Scientist: The target is the methanogenic corrinoid protein MtbC1 from Bacillales, possibly one domain of it: MVFDALKLVKPLLEGDEAAAWGVIQTYVQGGANLAYIYDVLLCKAMRHIGELWEANLISVADEHLASSVCDALLKRCKPSRAVPPTQGKAMLFCIEGEQHDLGIKMVASCFEECGLETRLYGKDLPLEYALLAALRWHPDIIGMSVSIVYHLPKLKTYVQELGSLAHHPTLLIGGRLTQMYDLRPYVGDSALIISDILRLQEWLALRAQSKAHAQ

The starting design is a 68-residue minibinder: PTPEMENDLRVGKDYIKAFIRESDRKGIPISPETLAELARLKAELEEAYEKGDEAKMKEIVEELMEKF

Here is the predicted structure of the unmutated complex.
């Protein structure tokens, strides 16, 4: 809910990690799970802060400070117990030209919680390097983030080329673009489109059940 | 108009805006010829939407993404 995220804005802008963590803890005590914290609290708070920046109501320094605190909070929300990496290998990145990596960090956290050995390649990864990394490591899952509509033709090429790999990785598409448009006409049906952390966790749970039956 | 046609209209119009923004960010001037072509494609996309011509809309969006 938008009002819930607004409670984080002041401590984020003040660089006050302890106060922001305190706000998060009130929702945890109220039963909020990781998907709520990521999708409803952190993502929406940072989106609001981005809007303040675009409106010149805060400076770039204010936005960077808030983002730094947000990264720390994201790490603190992770379960402290290590999960053995028995569920396969996952490669995560933002496609070429994409600079916003909050979402793939959250996805990496969810993957690790579900027992996936995860390599987070970060933002702005050109296709030739994504192909090289995938050929070298043979990930079972390749997750791609896209947020800018201008990158949609590139996304189609990534899906086509990575989908042609001989070990047949599962392709996932996430990011803001999946929430704004129906992407299937532009990328085809070979990749899975997952628009939020809750849907990701549901898919991961079903995948884990399927692997258990196959073994 | 269908949800699919509304989706294509938004994608096409937002793509034109994103192209202009990307050109500005890179410091690449947009020629008058390119501006005229974008204006034509935008108008054709809007006309195809009003006529319910989904196939034509897809052609226009594909042309935008191929050329720009």
């Amino acid at each position: 809910m938008v009002f819930d995220a607004l409670k984080l804005v002041k401590p984020l802008l003040e660089g006050d990690e302890a106060a922001a963590w305190g706000v998060i803890q009130t929702y945890v005590q109220g039963g909020a799970n990781l998907a709520y914290i990521y999708d409803v609290l952190l993502c929406k708070a940072m989106r609001h802060i981005g809007e303040l920046w675009e409106a010149n109501l805060i400076s770039v320094a204010d936005e960077h400070l808030a983002s730094s605190v947000c990264d720390a909070l994201l790490k603190r929300c992770k379960p402290s117990r290590a999960v053995p990496p028995t569920q396969g290998k996952a490669m995560l990145f933002c496609i070429e030209g994409e600079q916003h990596d909050l979402g793939i960090k959250m996805v990496a956290s969810c993957f690790e919680e579900c027992g996936l050995e995860t390599r987070l390649y970060g933002k702005d990864l050109p296709l030739e390097y994504a192909l090289l990394a995938a050929l070298r490591w043979h990930p079972d899952i390749i997750g791609m983030s896209v947020s800018i509509v201008y990158h949609l033709p590139k996304l189609k090429t990534y899906v086509q080329e990575l989908g042609s790999l001989a070990h047949h990785p599962t392709l996932l598409i996430g990011g803001r673009l999946t929430q704004m448009y129906d992407l299937r006409p532009y990328v085809g049906d070979s990749a899975l489109i997952i628009s939020d952390i809750l849907r990701l966790q549901e898919w991961l749970a079903l995948r884990a059940q399927s692997k258990a039956h196959a073994q | 108009p269908t949800p699919e046609m509304e989706n294509d209209l938004r994608v096409g119009k937002d793509y034109i805006k994103a192209f202009i923004r990307e050109s500005d960010r890179k410091g690449i001037p947009i020629s008058p010829e390119t501006l005229a072509e974008l204006a034509r494609l935008k108008a054709e996309l809007e006309e195809a939407y009003e006529k319910g011509d989904e196939a034509k809309m897809k052609e226009i969006v594909e042309e935008l993404m191929e050329k720009f």

Where do they meet?

Colleague: Binder helix 1 lies across target V149, Y150, P153, M180, Y181, D182 and Y186. Helix 3 meets target L152, P153 and Y186, and the binder's tail reaches target Y150. All structures and binding effects here are computed, not measured.

Scientist: Call the best design so far the parent. What do P1→H and D8→E do to it?

Colleague: Predicted binding is stronger, and this mutant becomes the parent. In helix 1, binder D8 hydrogen-bonds to target Y186. E8 keeps that bond and also rests against the tyrosine, plausibly through its extra methylene, while binder V61 loses contact with Y186. Position 1 has no lasting target contact either way, so E8 is the likelier contributor, though the pair is not separated.

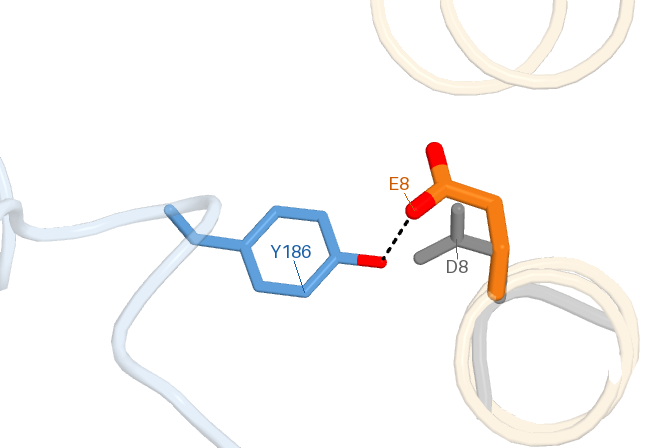
Binder D8→E beside target Y186, with the old side chain gray, the new one orange and target residues blue. The close-ups each come from a single predicted structure, whose polar contacts are dashed; the discussion ignores those that don't recur across predictions.

Scientist: What about K13→L with K17→P?

Colleague: Predicted affinity is far lower, so the parent stays. Neither helix 1 lysine steadily touches the target, nor does L13, but the binder shifts to a different pose with P17 against target E161. Proline lacks the backbone NH a helix needs and may distort this one, although L13 could contribute.

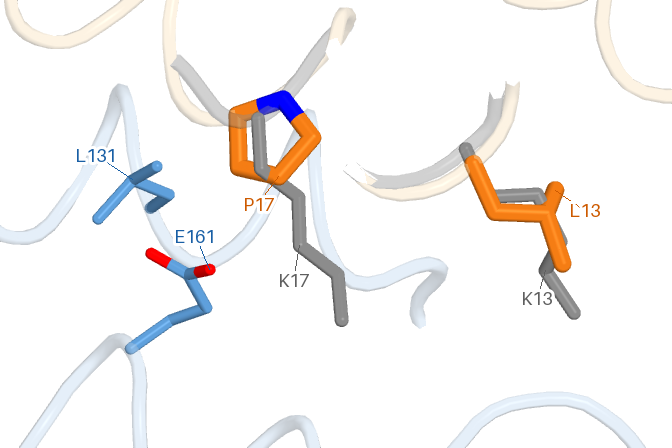
Binder K17→P and K13→L with target L131 and E161, the old binder overlaid on the new pose.

Scientist: How does E8→I fare?

Colleague: It is predicted to diminish binding and is dropped. Isoleucine cannot make glutamate's hydrogen bond to target Y186 and only grazes the residue. Hydrophobicity seems a poor substitute for reach and a polar tip.

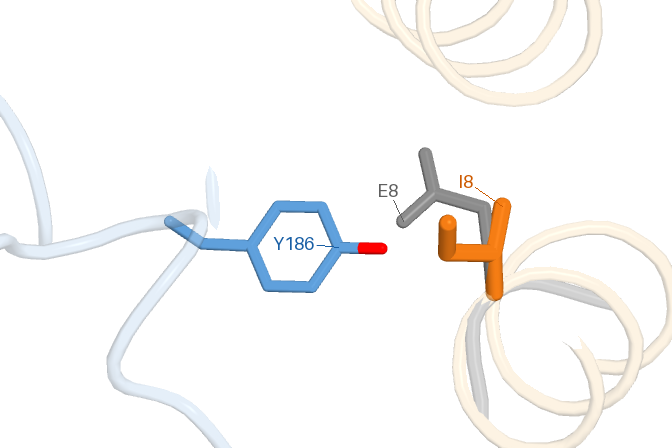
Binder E8→I beside target Y186.

Scientist: And R10→M together with F19→D?

Colleague: Predicted binding is essentially unchanged, and neither is kept. In helix 1, M10 still lies against target Y181 but loses arginine's hydrogen bond to the target M180 backbone. D19 retains phenylalanine's contact with target Y150 and adds a hydrogen bond to it. The gain may offset the loss, or both may matter little.

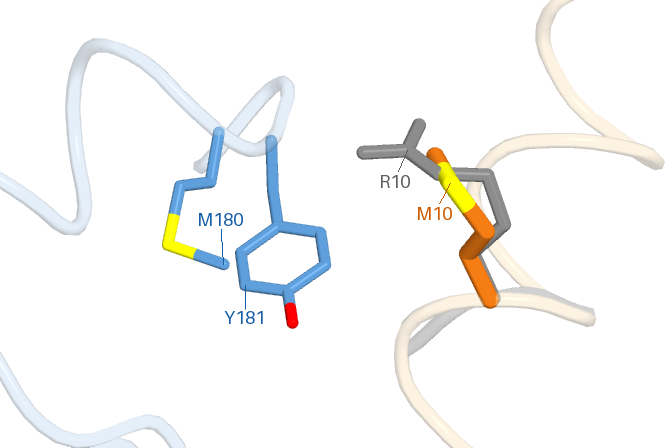
Binder R10→M with target M180 and Y181.

Scientist: What happens with E4→A?

Colleague: Predicted affinity stays about level, so E4 remains. Neither side chain engages the target from this spot early in helix 1, which suggests the charge is dispensable.

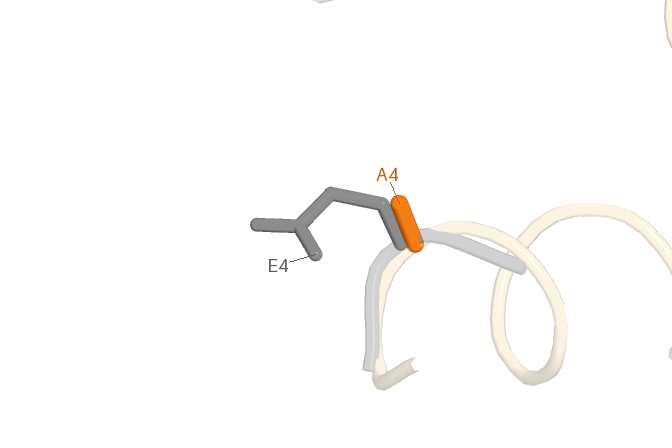
Close-up of binder E4→A.

Scientist: Suppose N7→V comes with F68→L?

Colleague: The calculation strongly disfavors the pair, and the parent stands. Binder N7, in helix 1, sits against target D182 and hydrogen-bonds to its backbone, while the backbone of terminal F68 bonds to target Y150. The mutant cannot be placed reliably, so its contacts are unknown. Valine's side chain cannot hydrogen-bond, which offers one explanation, but either mutation could be responsible.

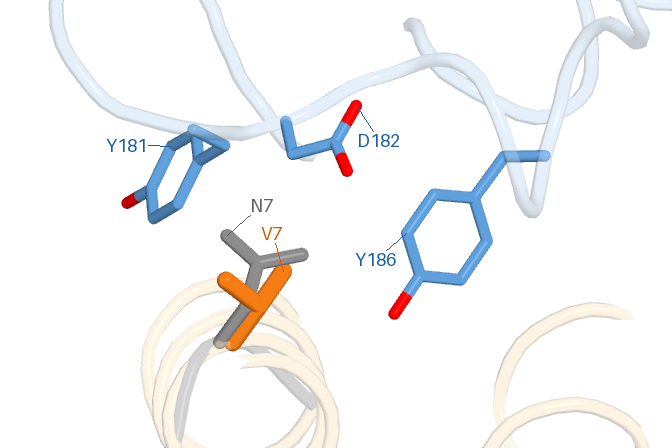
Binder N7→V overlaid on the parent's pose, with target Y181, D182 and Y186.

Scientist: What does M65→F do?

Colleague: It is predicted to boost binding and is carried forward. From helix 3, both side chains nestle against target L152, P153 and Y186. A rigid aromatic ring may fill that largely hydrophobic patch better than flexible methionine. The gain comes even though binder Y15 loses contact with target V149.

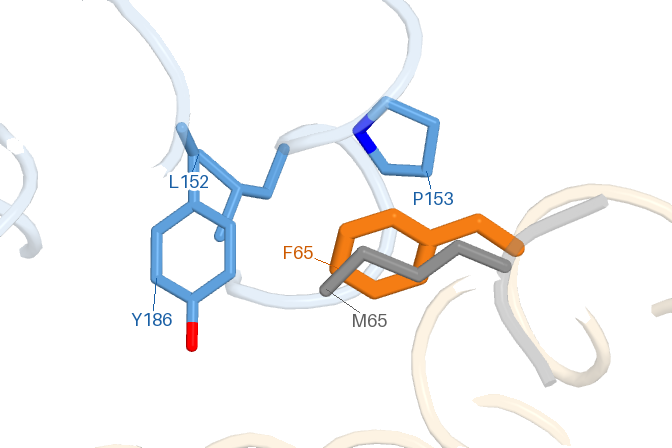
Binder M65→F with target L152, P153 and Y186.

Scientist: How about D14→Y?

Colleague: Predicted binding is much weaker, so D14 stays. This helix 1 aspartate lies against target Y181 and hydrogen-bonds to it. Tyrosine loses the bond and merely brushes target V149 and Y181, although binder Y15 regains V149. The ring is probably too large for a spot suited to a short acceptor.

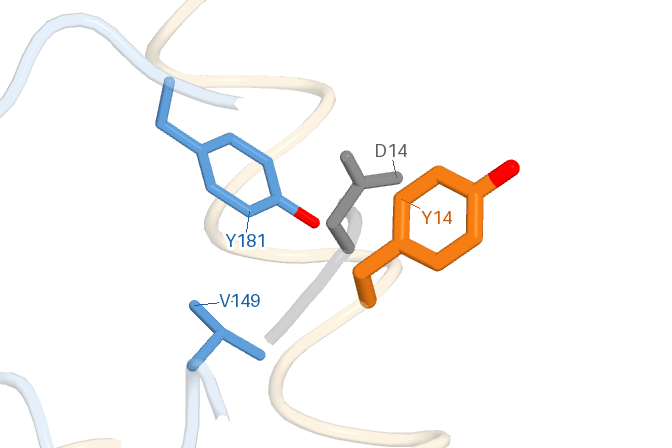
Binder D14→Y with target V149 and Y181.

Scientist: What comes of K17→P paired with L38→A?

Colleague: The pair is predicted to diminish binding sharply and is discarded. Neither original residue holds a target contact, and the mutant has no dependable pose. Both mutants containing P17 fare badly, consistent with a disrupted helix 1. But proline never appears there alone, and trimming L38 in helix 2 could also loosen the binder's fold.

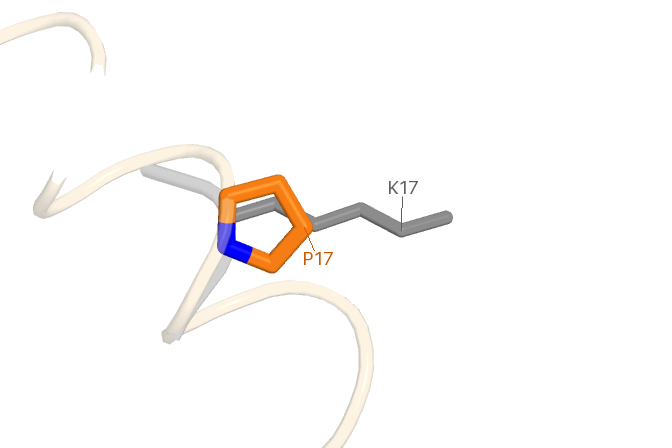
Binder K17→P overlaid on the parent's pose.

Scientist: And Y49→F?

Colleague: The calculation has no real preference, and the parent keeps Y49. This helix 2 position makes no persistent target contact with either ring, so the hydroxyl appears to matter little.

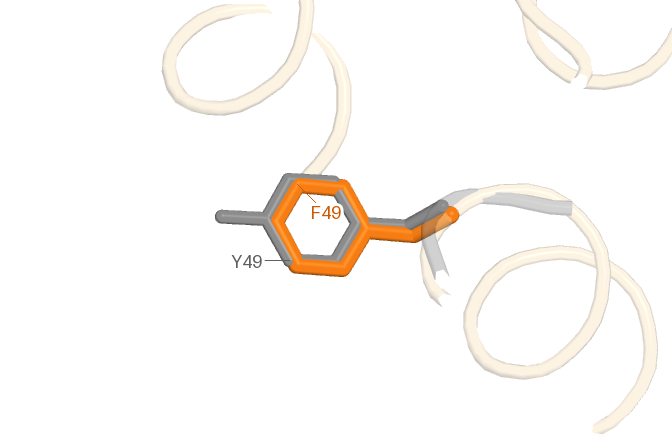
Close-up of binder Y49→F.

Scientist: Where does R10→F lead?

Colleague: To lower predicted affinity, so it is not adopted. The hydrogen bond to the target M180 backbone disappears, and phenylalanine scarcely reaches target Y181. Binder E8 also stops leaning on target Y186. Arginine and methionine both lie against Y181, so a long, flexible chain may fit here better than a ring.

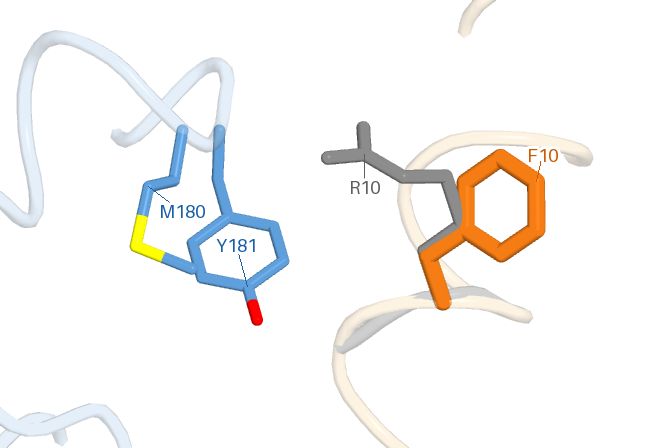
Binder R10→F with target M180 and Y181.

Scientist: What is the effect of E8→V?

Colleague: Predicted binding is weaker, and E8 is retained. Valine gives up the hydrogen bond to target Y186 and makes only glancing contact. As with isoleucine, a nonpolar chain branched near the backbone seems unable to engage that tyrosine well.

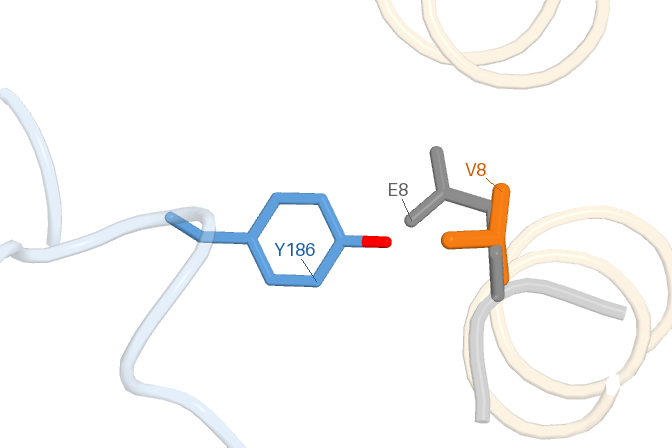
Binder E8→V beside target Y186.

Scientist: How do S23→N and E54→L do together?

Colleague: Predicted affinity is higher, and both enter the parent. Position 23 in helix 1 and position 54 in helix 3 have no stable target contact before or after, so their contacts do not explain the gain. An effect on the binder's own structure is possible, but neither mutation can be credited alone.

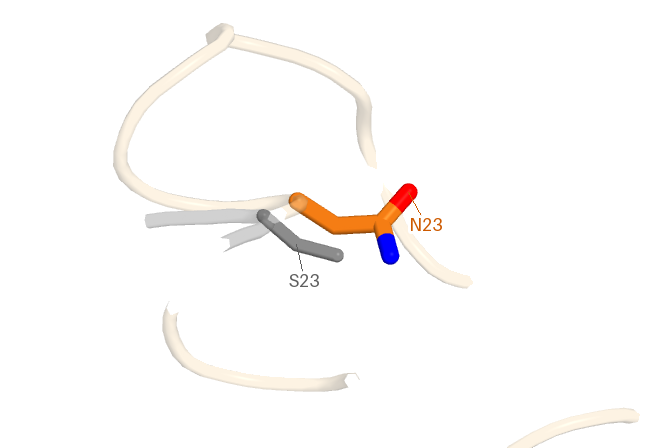
Close-up of binder S23→N.

Scientist: And next door, D24→N?

Colleague: Predicted binding is about the same, so D24 stays. Neither the acid nor the amide steadily meets the target from this part of helix 1, and the charge seems unimportant.

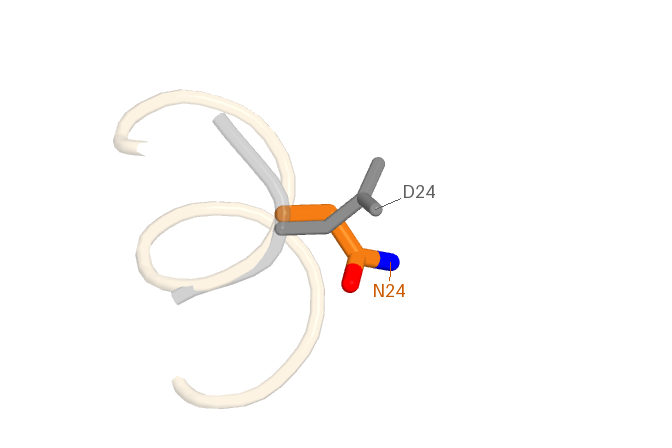
Close-up of binder D24→N.

Scientist: What about F68→M?

Colleague: It is disfavored by the calculation and left behind. The binder's terminal residue hydrogen-bonds to target Y150 through its backbone in both designs. The side chain evidently matters, but this contact does not show why.

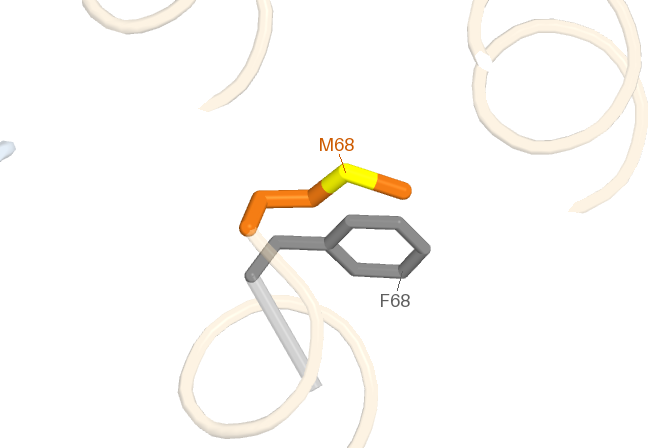
Close-up of binder F68→M.

Scientist: How does Y15→F compare?

Colleague: Predicted affinity is lower, so tyrosine remains. In the current parent, Y15 of helix 1 rests on target V149, Y150 and P153, whereas phenylalanine keeps only Y150 and P153. The hydroxyl may add useful reach, though no hydrogen bond to the target appears. The V149 contact comes and goes in other mutants without tracking their outcomes, so its loss is an uncertain explanation.

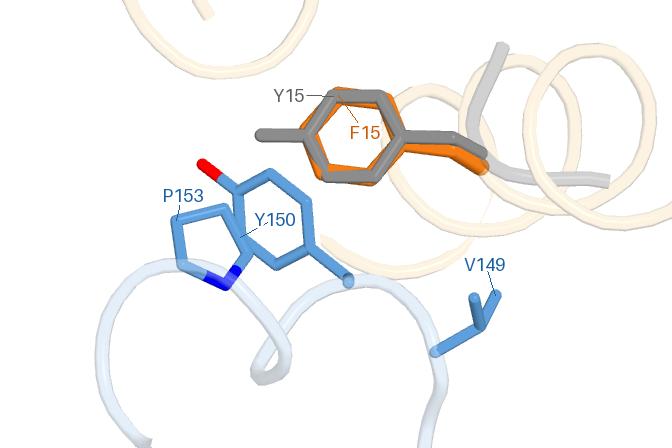
Binder Y15→F with target V149, Y150 and P153.

Scientist: What if V11→M accompanies F65→T?

Colleague: Predicted binding is far weaker, and both are rejected. In the parent, V11 of helix 1 sits against target Y181 and Y186, while F65 covers target L152, P153 and Y186. No trustworthy pose emerges for the mutant. Methionine might crowd its site, and small, polar threonine might leave the hydrophobic patch uncovered, but their effects cannot be separated.

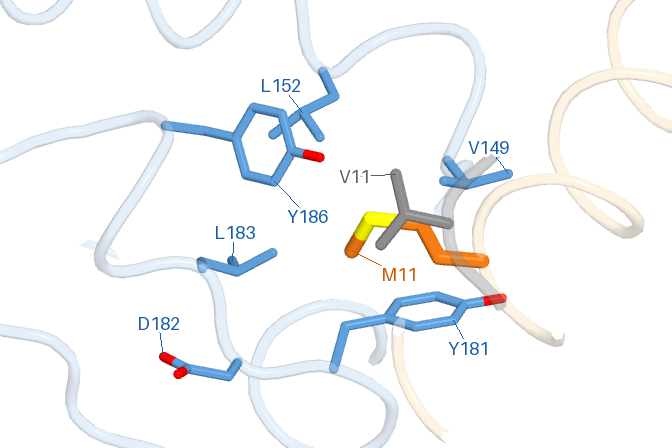
Binder V11→M overlaid on the parent's pose, with target V149, L152, Y181, D182, L183 and Y186.

Scientist: And E8→K with V11→I?

Colleague: The calculation disfavors this mutant, so the parent is unchanged. K8 still hydrogen-bonds to target Y186 but lacks glutamate's close packing. I11 keeps valine's contacts with target Y181 and Y186 and adds L152. Lost packing would fit the other results at position 8, though the reversed charge or isoleucine's bulk could also be the cause.

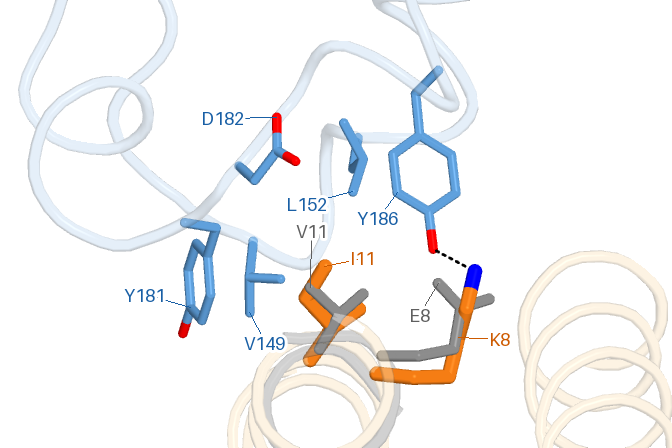
Binder V11→I and E8→K with target V149, L152, Y181, D182 and Y186.

Scientist: Which design is best overall?

Colleague: The one carrying P1→H, D8→E, S23→N, E54→L and M65→F: HTPEMENELRVGKDYIKAFIRENDRKGIPISPETLAELARLKAELEEAYEKGDLAKMKEIVEELFEKF

Its predicted binding is far stronger than the starting design's, and its interface is modelled with confidence. That interface includes a salt bridge from binder E62 to target K156, not seen at the start.

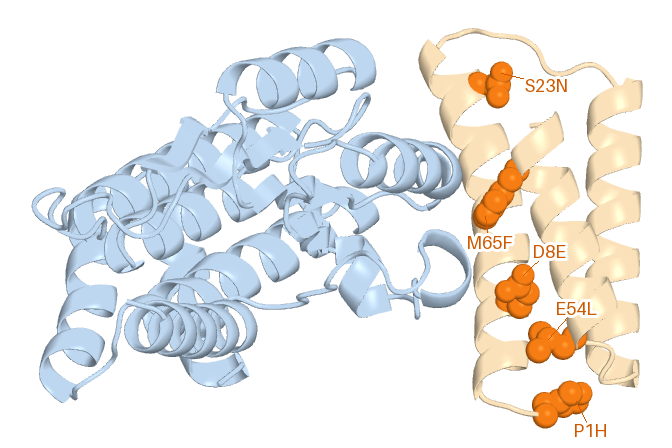
The whole final complex, with the target pale blue, the binder pale orange and side chains that differ from the start as orange spheres.

Scientist: So what does this target want from a binder?

Colleague: The predictions favor a hydrophobic center bordered by hydrogen bonds. In the center, they favor compact binder V11 against target Y181 and Y186, phenylalanine over methionine at 65 against target L152, P153 and Y186, and tyrosine over phenylalanine at 15 beside target Y150 and P153. Binder A18, F19 and E22 also meet Y150, and phenylalanine is preferred at 68.

Around that center, they favor glutamate at binder position 8, which both bonds to and lies against target Y186, short aspartate at 14 for target Y181, and flexible arginine at 10 for target M180 and Y181. Binder N7 bonds to the target D182 backbone, although the mutations at N7 and V11 come only in pairs.

The calculations argue against branched nonpolar residues at 8, aromatic rings at 10 or 14 and, less certainly, proline within helix 1 or a small polar residue at 65. Positions outside the interface also deserve attention, since mutations there can move predicted binding in either direction.